# Substitutions in a minibinder against arsenate reductase

The starting design was a 63-residue minibinder that laid a strand and a helix against arsenate reductase from Corynebacterium.

The target sequence: MGSTVTIYHNADCSKSRAALAYLAEHAPDREVIVVNYLDTPPSKSKLAELIRRGGMGAHDLIRTGEAWYRKLALDETMSDDDLCAAMAQHPILIQRPIIETDSGVVIARPITKIAEVL

The starting binder sequence: LRPRVWKLFLILVDGRRVEFEGWRIQTRTPRDATDDARNTVAYIAVVLARRGLPTRDAEVEPA

Predicted complex (target, then binder):
Amino acid sequence: MGSTVTIYHNADCSKSRAALAYLAEHAPDREVIVVNYLDTPPSKSKLAELIRRGGMGAHDLIRTGEAWYRKLALDETMSDDDLCAAMAQHPILIQRPIIETDSGVVIARPITKIAEVL
Amino acid sequence: LRPRVWKLFLILVDGRRVEFEGWRIQTRTPRDATDDARNTVAYIAVVLARRGLPTRDAEVEPA
């Protein structure tokens, strides 16, 4: 059983706050690393790793309602490499919360998806 | 600045300072680490209280 849980978190996001509480309640024996991804954004290569491990495409990780999505003319036909680069440069684009463990990666929407990777 | 990893300490309502073992904050500066620690503790405060750790503040130390 993997011991470390990394949460990519934004304090202004209610789902991120709920995910922290979920981890504190349901994963008391796990090491938890709380990452403020707006302050310490994941690299392009880390984002690529997260989407691969989560079984998703890069566009699945993007908040399409953000202004930078329109400003950069992003769309679902762009390569994962280009989309990960955009998210690394503009981390407000990154969907949250992201939960990473040895078992995999999920976007905790709904929060109960965290259990899938614990 | 490169990101650092910080130990999370709880300041309990009774004044004790205890490490919240296993939890780490990752940020670039001590100020950002303290802010994130305080936010984290605020969001899990109900869980902490249920576990006998009623918390009023947070501090960090380099991991």
């Amino acid at each position: 059983m993997g011991s470390t849980v990394t949460i990519y978190h934004n304090a202004d996001c209610s789902k991120s706050r709920a995910a922290l509480a979920y981890l504190a309640e349901h994963a008391p024996d796990r090491e938890v690393i709380v990452v403020n991804y707006l302050d310490t954004p994941p690299s392009k290569s880390k984002l690529a790793e997260l989407i691969r491990r989560g079984g998703m495409g890069a566009h699945d990780l993007i908040r399409t309602g953000e202004a930078w999505y329109r400003k950069l003319a992003l769309d679902e036909t762009m390569s994962d490499d280009d989309l990960c680069a955009a998210m690394a440069q503009h981390p407000i684009l990154i969907q949250r919360p992201i939960i990473e463990t040895d078992s995999g990666v999920v976007i905790a929407r709904p929060i109960t998806k965290i259990a899938e990777v614990l | 600045l490169r990101p650092r990893v910080w130990k999370l300490f709880l300041i309990l309502v009774d004044g004790r300072r205890v490490e919240f073992e296993g939890w780490r904050i990752q940020t670039r500066t001590p100020r950002d680490a303290t802010d994130d620690a305080r936010n984290t503790v605020a969001y899990i405060a109900v869980v902490l209280a249920r576990r006998g750790l009623p918390t009023r503040d947070a501090e960090v130390e380099p991991a």

Every structure and binding outcome described here was computed, not measured.

The binder's third strand ran along a target strand, with backbone hydrogen bonds joining binder Gly22, Arg24 and Gln26 to target Val32 and Val34. Binder Trp23 lay against both valines and against Leu20, Leu23 and Ala24 on a neighboring target helix. The binder's own helix met that helix through Tyr43, Ile44 and Val47, and its Arg50 formed a salt bridge with target Glu25. Binder Pro3 and Arg28 met the target loop carrying Asp39 and Thr40.

This design was our first reference, meaning the best design so far, from which each candidate was made and against which it was judged.

## W23I

Consider W23I, which was predicted to worsen binding greatly. From the binder's third strand, tryptophan had spanned the target's helix and strand. Isoleucine lost target Leu20, Leu23 and Ala24 and only grazed Val32 and Val34. New contacts elsewhere, including a salt bridge from binder Arg24 to target Glu31, did not compensate. Although hydrophobic, isoleucine was probably too small to cover this surface, and Trp23 stayed.

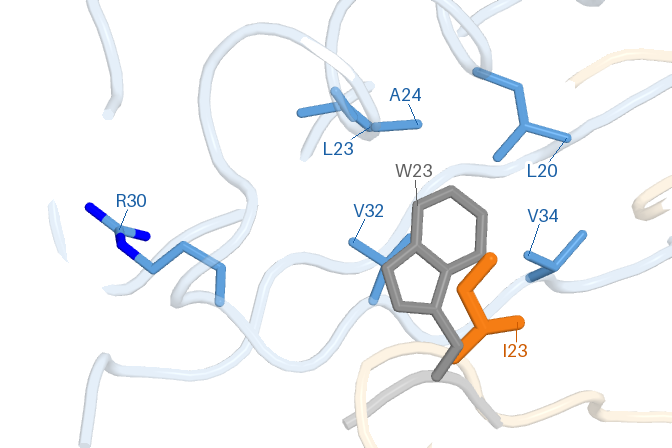
W23I, with the old side chain in gray, the new one in orange, and target residues including Leu20, Leu23, Ala24, Val32 and Val34 in blue. These views use one predicted model apiece and draw its polar contacts as dashes; the description keeps to bonds found in a majority of the models.

## W23Y

With W23Y, predicted binding came out far weaker than for the reference. Tyrosine still rested on target Val32 and Val34 but lost the target helix. Binder Gln26 gained a backbone hydrogen bond with target Asn36, and binder Thr27 and Arg28 made new contacts with target Asp39, yet the candidate was dropped. A single aromatic ring apparently could not span both surfaces as tryptophan's fused rings had.

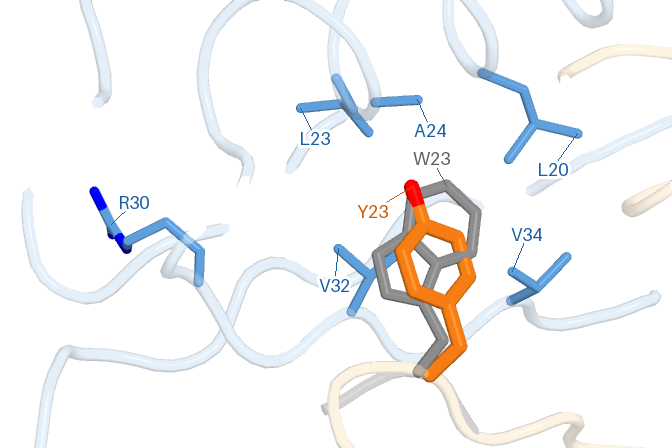
W23Y beside target Leu20, Leu23, Ala24, Arg30, Val32 and Val34.

## Y43H

Should the binder carry Y43H, the prediction went, its affinity would hold about steady. On the binder helix, Tyr43 had touched target Ala11, Arg17 and Leu20 and hydrogen-bonded to the Ala11 backbone. Histidine let go of Ala11 but kept Arg17 and Leu20, while binder Thr40 also settled against target Leu20. The bond to Ala11 may have been worth little, or the new packing may have offset its loss. The reference kept tyrosine.

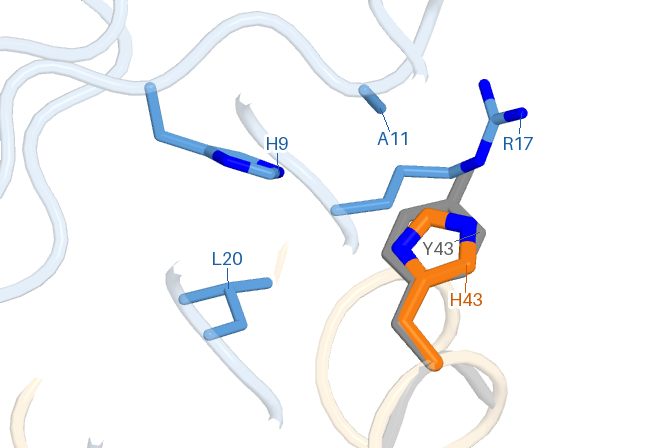
Y43H with target His9, Ala11, Arg17 and Leu20.

## D35R

Next came D35R, which improved modelled binding. Asp35, on the binder helix, had made no lasting contact with the target, whereas arginine formed a salt bridge with target Asp39. The binder also had acidic residues nearby, Asp32 and Asp36, so trading a negative charge for a long, positive side chain plausibly eased repulsion as well as adding attraction. This candidate became the reference.

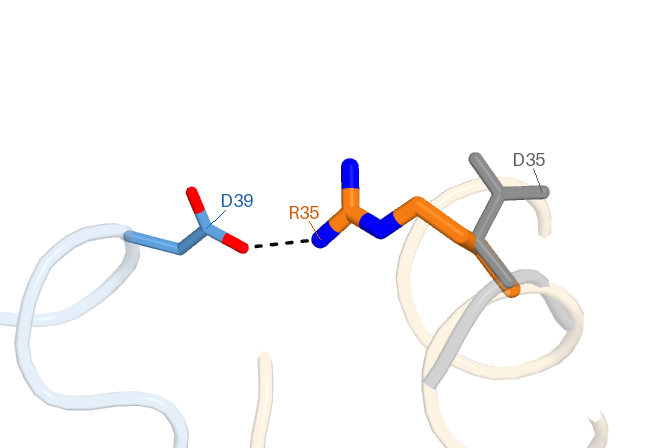
D35R and target Asp39.

## T27A

With T27A, computed binding came out stronger than for the reference. Threonine and alanine alike, on the binder's third strand, only brushed target Thr40. Elsewhere, binder Arg51 gained a hydrogen bond to the backbone of target Glu25, and binder Arg24 lost its packing against target Ile33. These shifts did not clearly explain the gain. Ala27 was carried forward alongside Arg35.

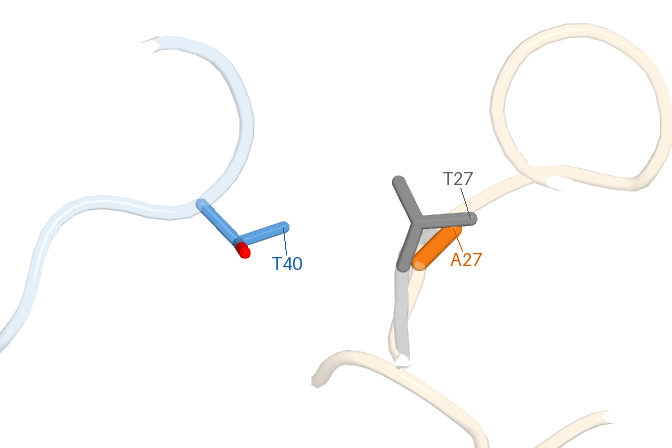
T27A and target Thr40.

## I44V

If the binder carried I44V, its affinity was expected to stay about level. Valine is one carbon smaller than isoleucine, but from the binder helix it still sat against target Leu20 and Ala24. Either branched hydrophobic side chain seemed sufficient for this patch, and the reference retained Ile44.

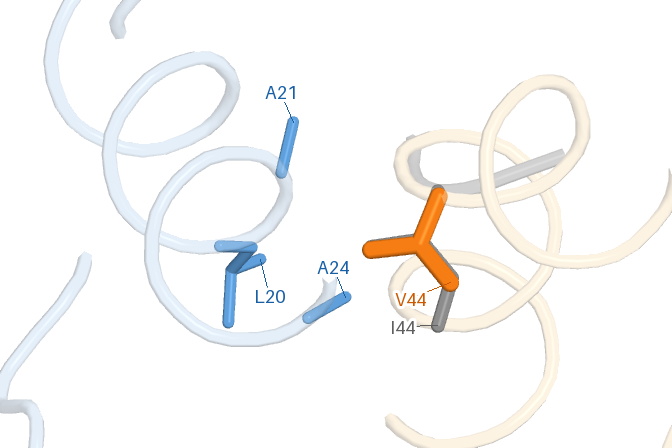
I44V beside target Leu20, Ala21 and Ala24.

## R51A

Take R51A, which left predicted binding essentially alone. Arg51, on the binder helix, had donated a hydrogen bond to the backbone of target Glu25, and alanine made no consistent contact. That suggested the bond contributed little, which also made it a doubtful explanation for the gain from T27A. The substitution was not kept.

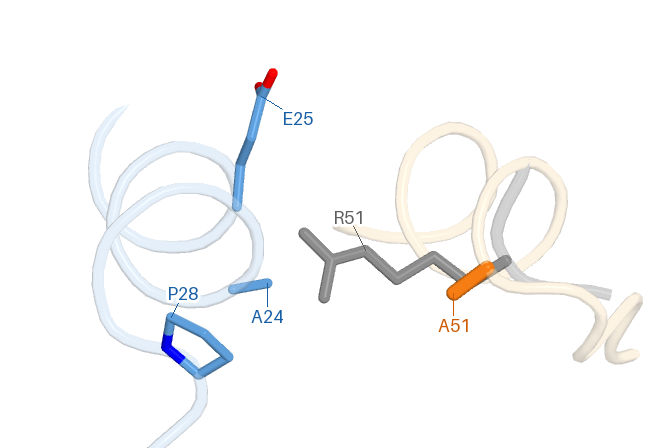
R51A with target Ala24, Glu25 and Pro28.

## R28A

With R28A, modelled binding was about equal to that of the reference. From a binder loop, Arg28 had hydrogen-bonded to the backbone of target Asp39 and leaned on Thr40, while alanine scarcely reached Thr40. A flexible polar side chain gives up motion and contact with water when it binds, which may have cancelled much of what these contacts offered. Arg28 remained.

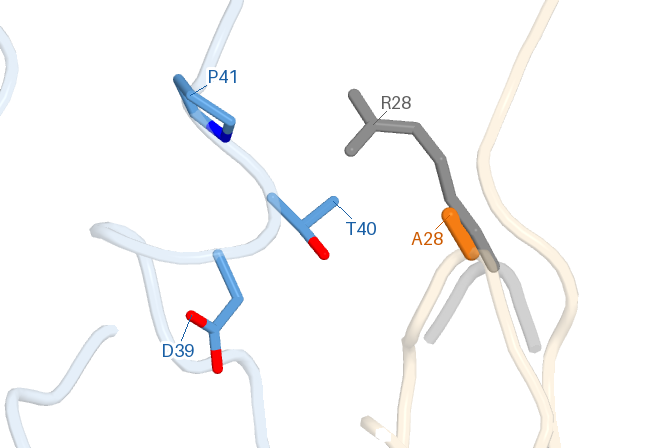
R28A near target Asp39, Thr40 and Pro41.

## P3N

Were the binder to carry P3N, its predicted affinity would hardly move. Asparagine in this binder loop lay against target Thr40 as proline had, although binder Arg28 lost its own packing on that threonine. The contact did not appear to require proline's rigid ring, and the reference was unchanged.

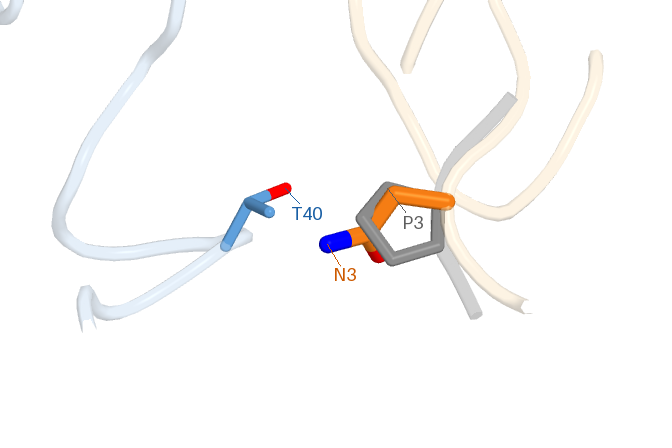
P3N and target Thr40.

## G22K

Now consider G22K, which made little difference to computed binding. Just ahead of the binder's third strand, lysine preserved glycine's backbone hydrogen bond with target Val32 and added packing against target Arg30 and Glu31. Binder Gln26 gained a hydrogen bond to target Thr40, while binder Arg51 lost its bond to target Glu25. The backbone pairing, available to either residue, was probably what counted here. Gly22 stayed.

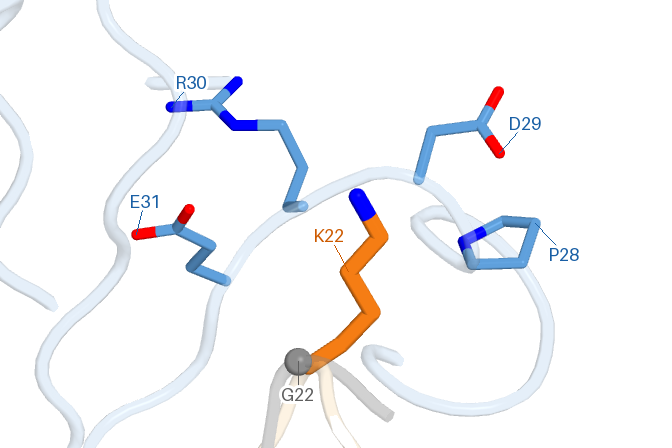
G22K alongside target Pro28, Asp29, Arg30 and Glu31.

## V5L

With V5L, binding was predicted to be stronger than for the reference. Val5, on the binder's first strand, had had no stable contact with the target, but leucine reached target Ile33. Its extra length likely let it cover hydrophobic surface beside the paired strands. Binder Gln26 again gained its bond to target Thr40, and binder Arg51 lost its bond to target Glu25. The same shifts had accompanied G22K without benefit, which pointed to Ile33 as the source of the gain. Leu5 joined Ala27 and Arg35 in the reference.

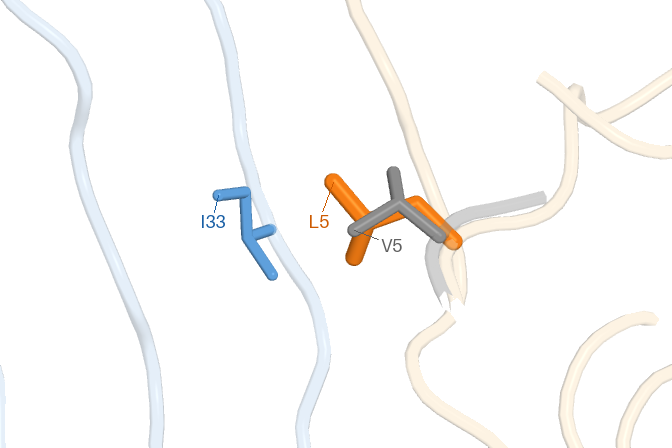
V5L and target Ile33.

## V46G

If the binder carried V46G, its affinity was expected to hold. Neither valine nor glycine at this position on the binder helix made a persistent contact with the target. Glycine generally makes helices less stable, but no such cost showed in this comparison. The reference kept Val46.

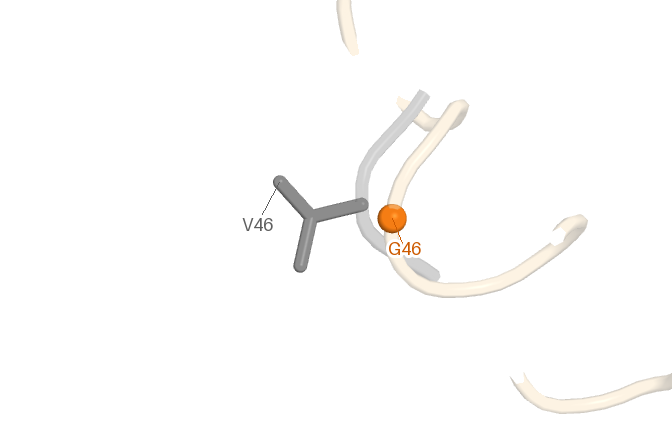
V46G on the binder, with no target residue near enough to be drawn.

## P3Y

Then there was P3Y, which left modelled binding much as it had been. Binder Pro3 had rested on target Thr40, and the larger tyrosine only skimmed it. Together with P3N, this suggested a tolerant loop position whose contact added little. Proline was retained.

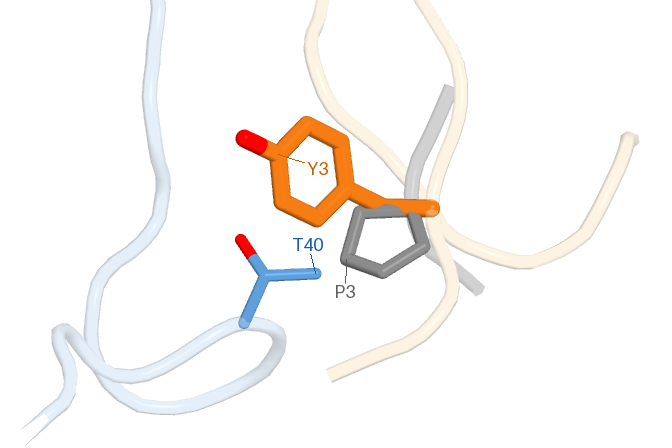
P3Y and target Thr40.

## W23L

With W23L, computed binding came out far weaker than for the reference. Leucine held on to target Val34 alone, giving up Val32 and the helix residues Leu20, Leu23 and Ala24. As with isoleucine, a new salt bridge between binder Arg24 and target Glu31 did not make up the difference. Every replacement for Trp23 had lost the target helix, supporting the inference that tryptophan's value lay in bridging helix and strand. Trp23 stayed.

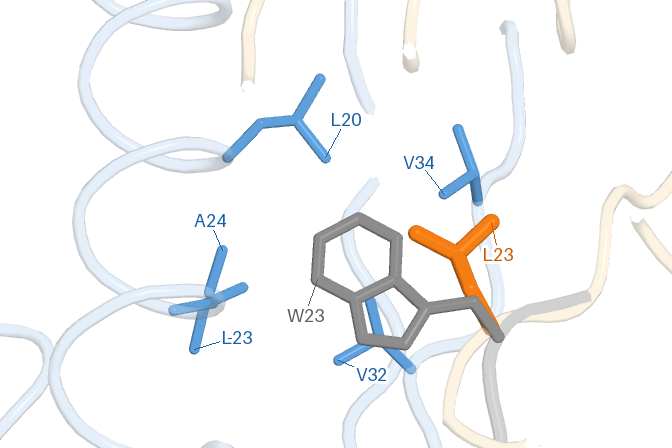
W23L among target Leu20, Leu23, Ala24, Val32 and Val34.

## R51D

Should the binder carry R51D, the prediction indicated, its affinity would remain about the same. In this reference, binder Arg51 hydrogen-bonded to the backbone of target Ala24, and aspartate made no regular contact. With both alanine and a reversed charge tolerated, the position looked peripheral. The substitution was not carried forward.

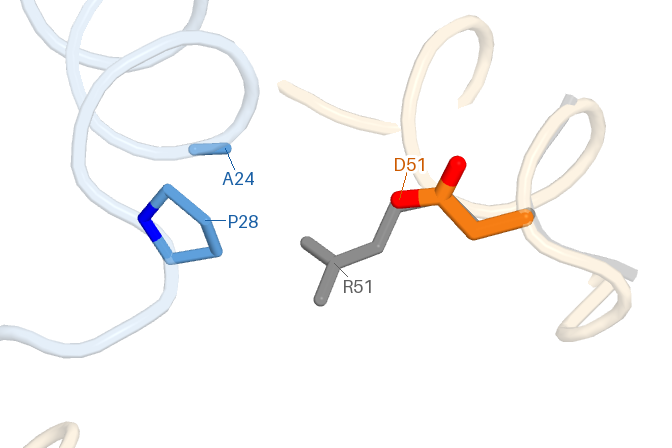
R51D near target Ala24 and Pro28.

## I25L

Consider I25L, which had little effect on predicted binding. On the binder's third strand, both isoleucine and leucine nestled against target Val34. The two have the same size and differ in branching, a difference this contact seemed to accept. The reference kept Ile25.

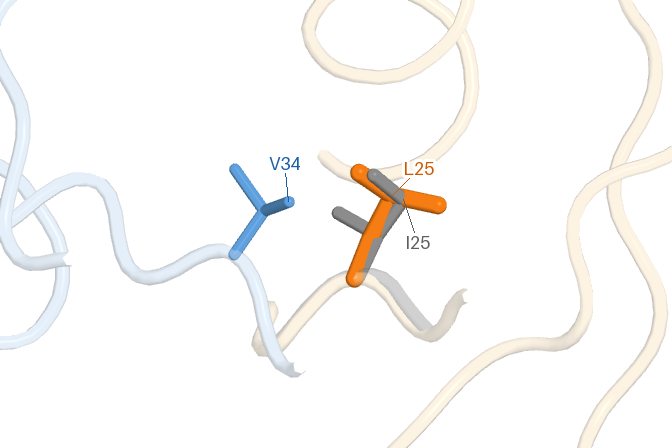
I25L and target Val34.

## V5L/T27A/D35R

The best design overall was V5L/T27A/D35R. It was predicted to bind far better than the starting design, and its interface was modelled with confidence.

Its sequence: LRPRLWKLFLILVDGRRVEFEGWRIQARTPRDATRDARNTVAYIAVVLARRGLPTRDAEVEPA

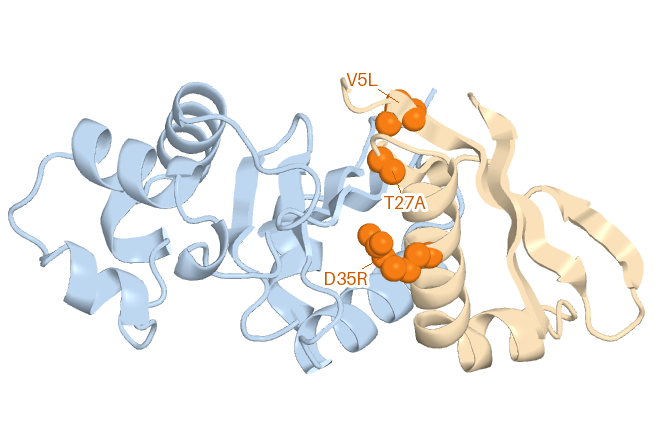
The whole final complex, with the target in pale blue, the binder in pale orange, and the side chains changed by V5L/T27A/D35R as orange spheres.

## What the predictions favored

The predictions favored a binder that paired its backbone with target Val32 and Val34 and placed tryptophan at position 23, bridging those valines to target Leu20, Leu23 and Ala24. Around that core, binder position 25 accepted isoleucine or leucine, position 44 isoleucine or valine, and position 43 tyrosine or histidine. Binder Val47 and the salt bridge from binder Arg50 to target Glu25 also belonged to the interface, though neither position was varied.

Predicted binding benefited from a hydrophobic side chain at binder position 5 long enough to reach target Ile33, and from arginine at position 35 facing target Asp39. Alanine was preferred to threonine at binder position 27, for no evident reason. Binder positions 3, 22, 28, 46 and 51 tolerated the substitutions tried, even when contacts came or went.

The predictions argued against leaving an aspartate at binder position 35 and, above all, against replacing Trp23 with a smaller side chain, whether aliphatic or aromatic.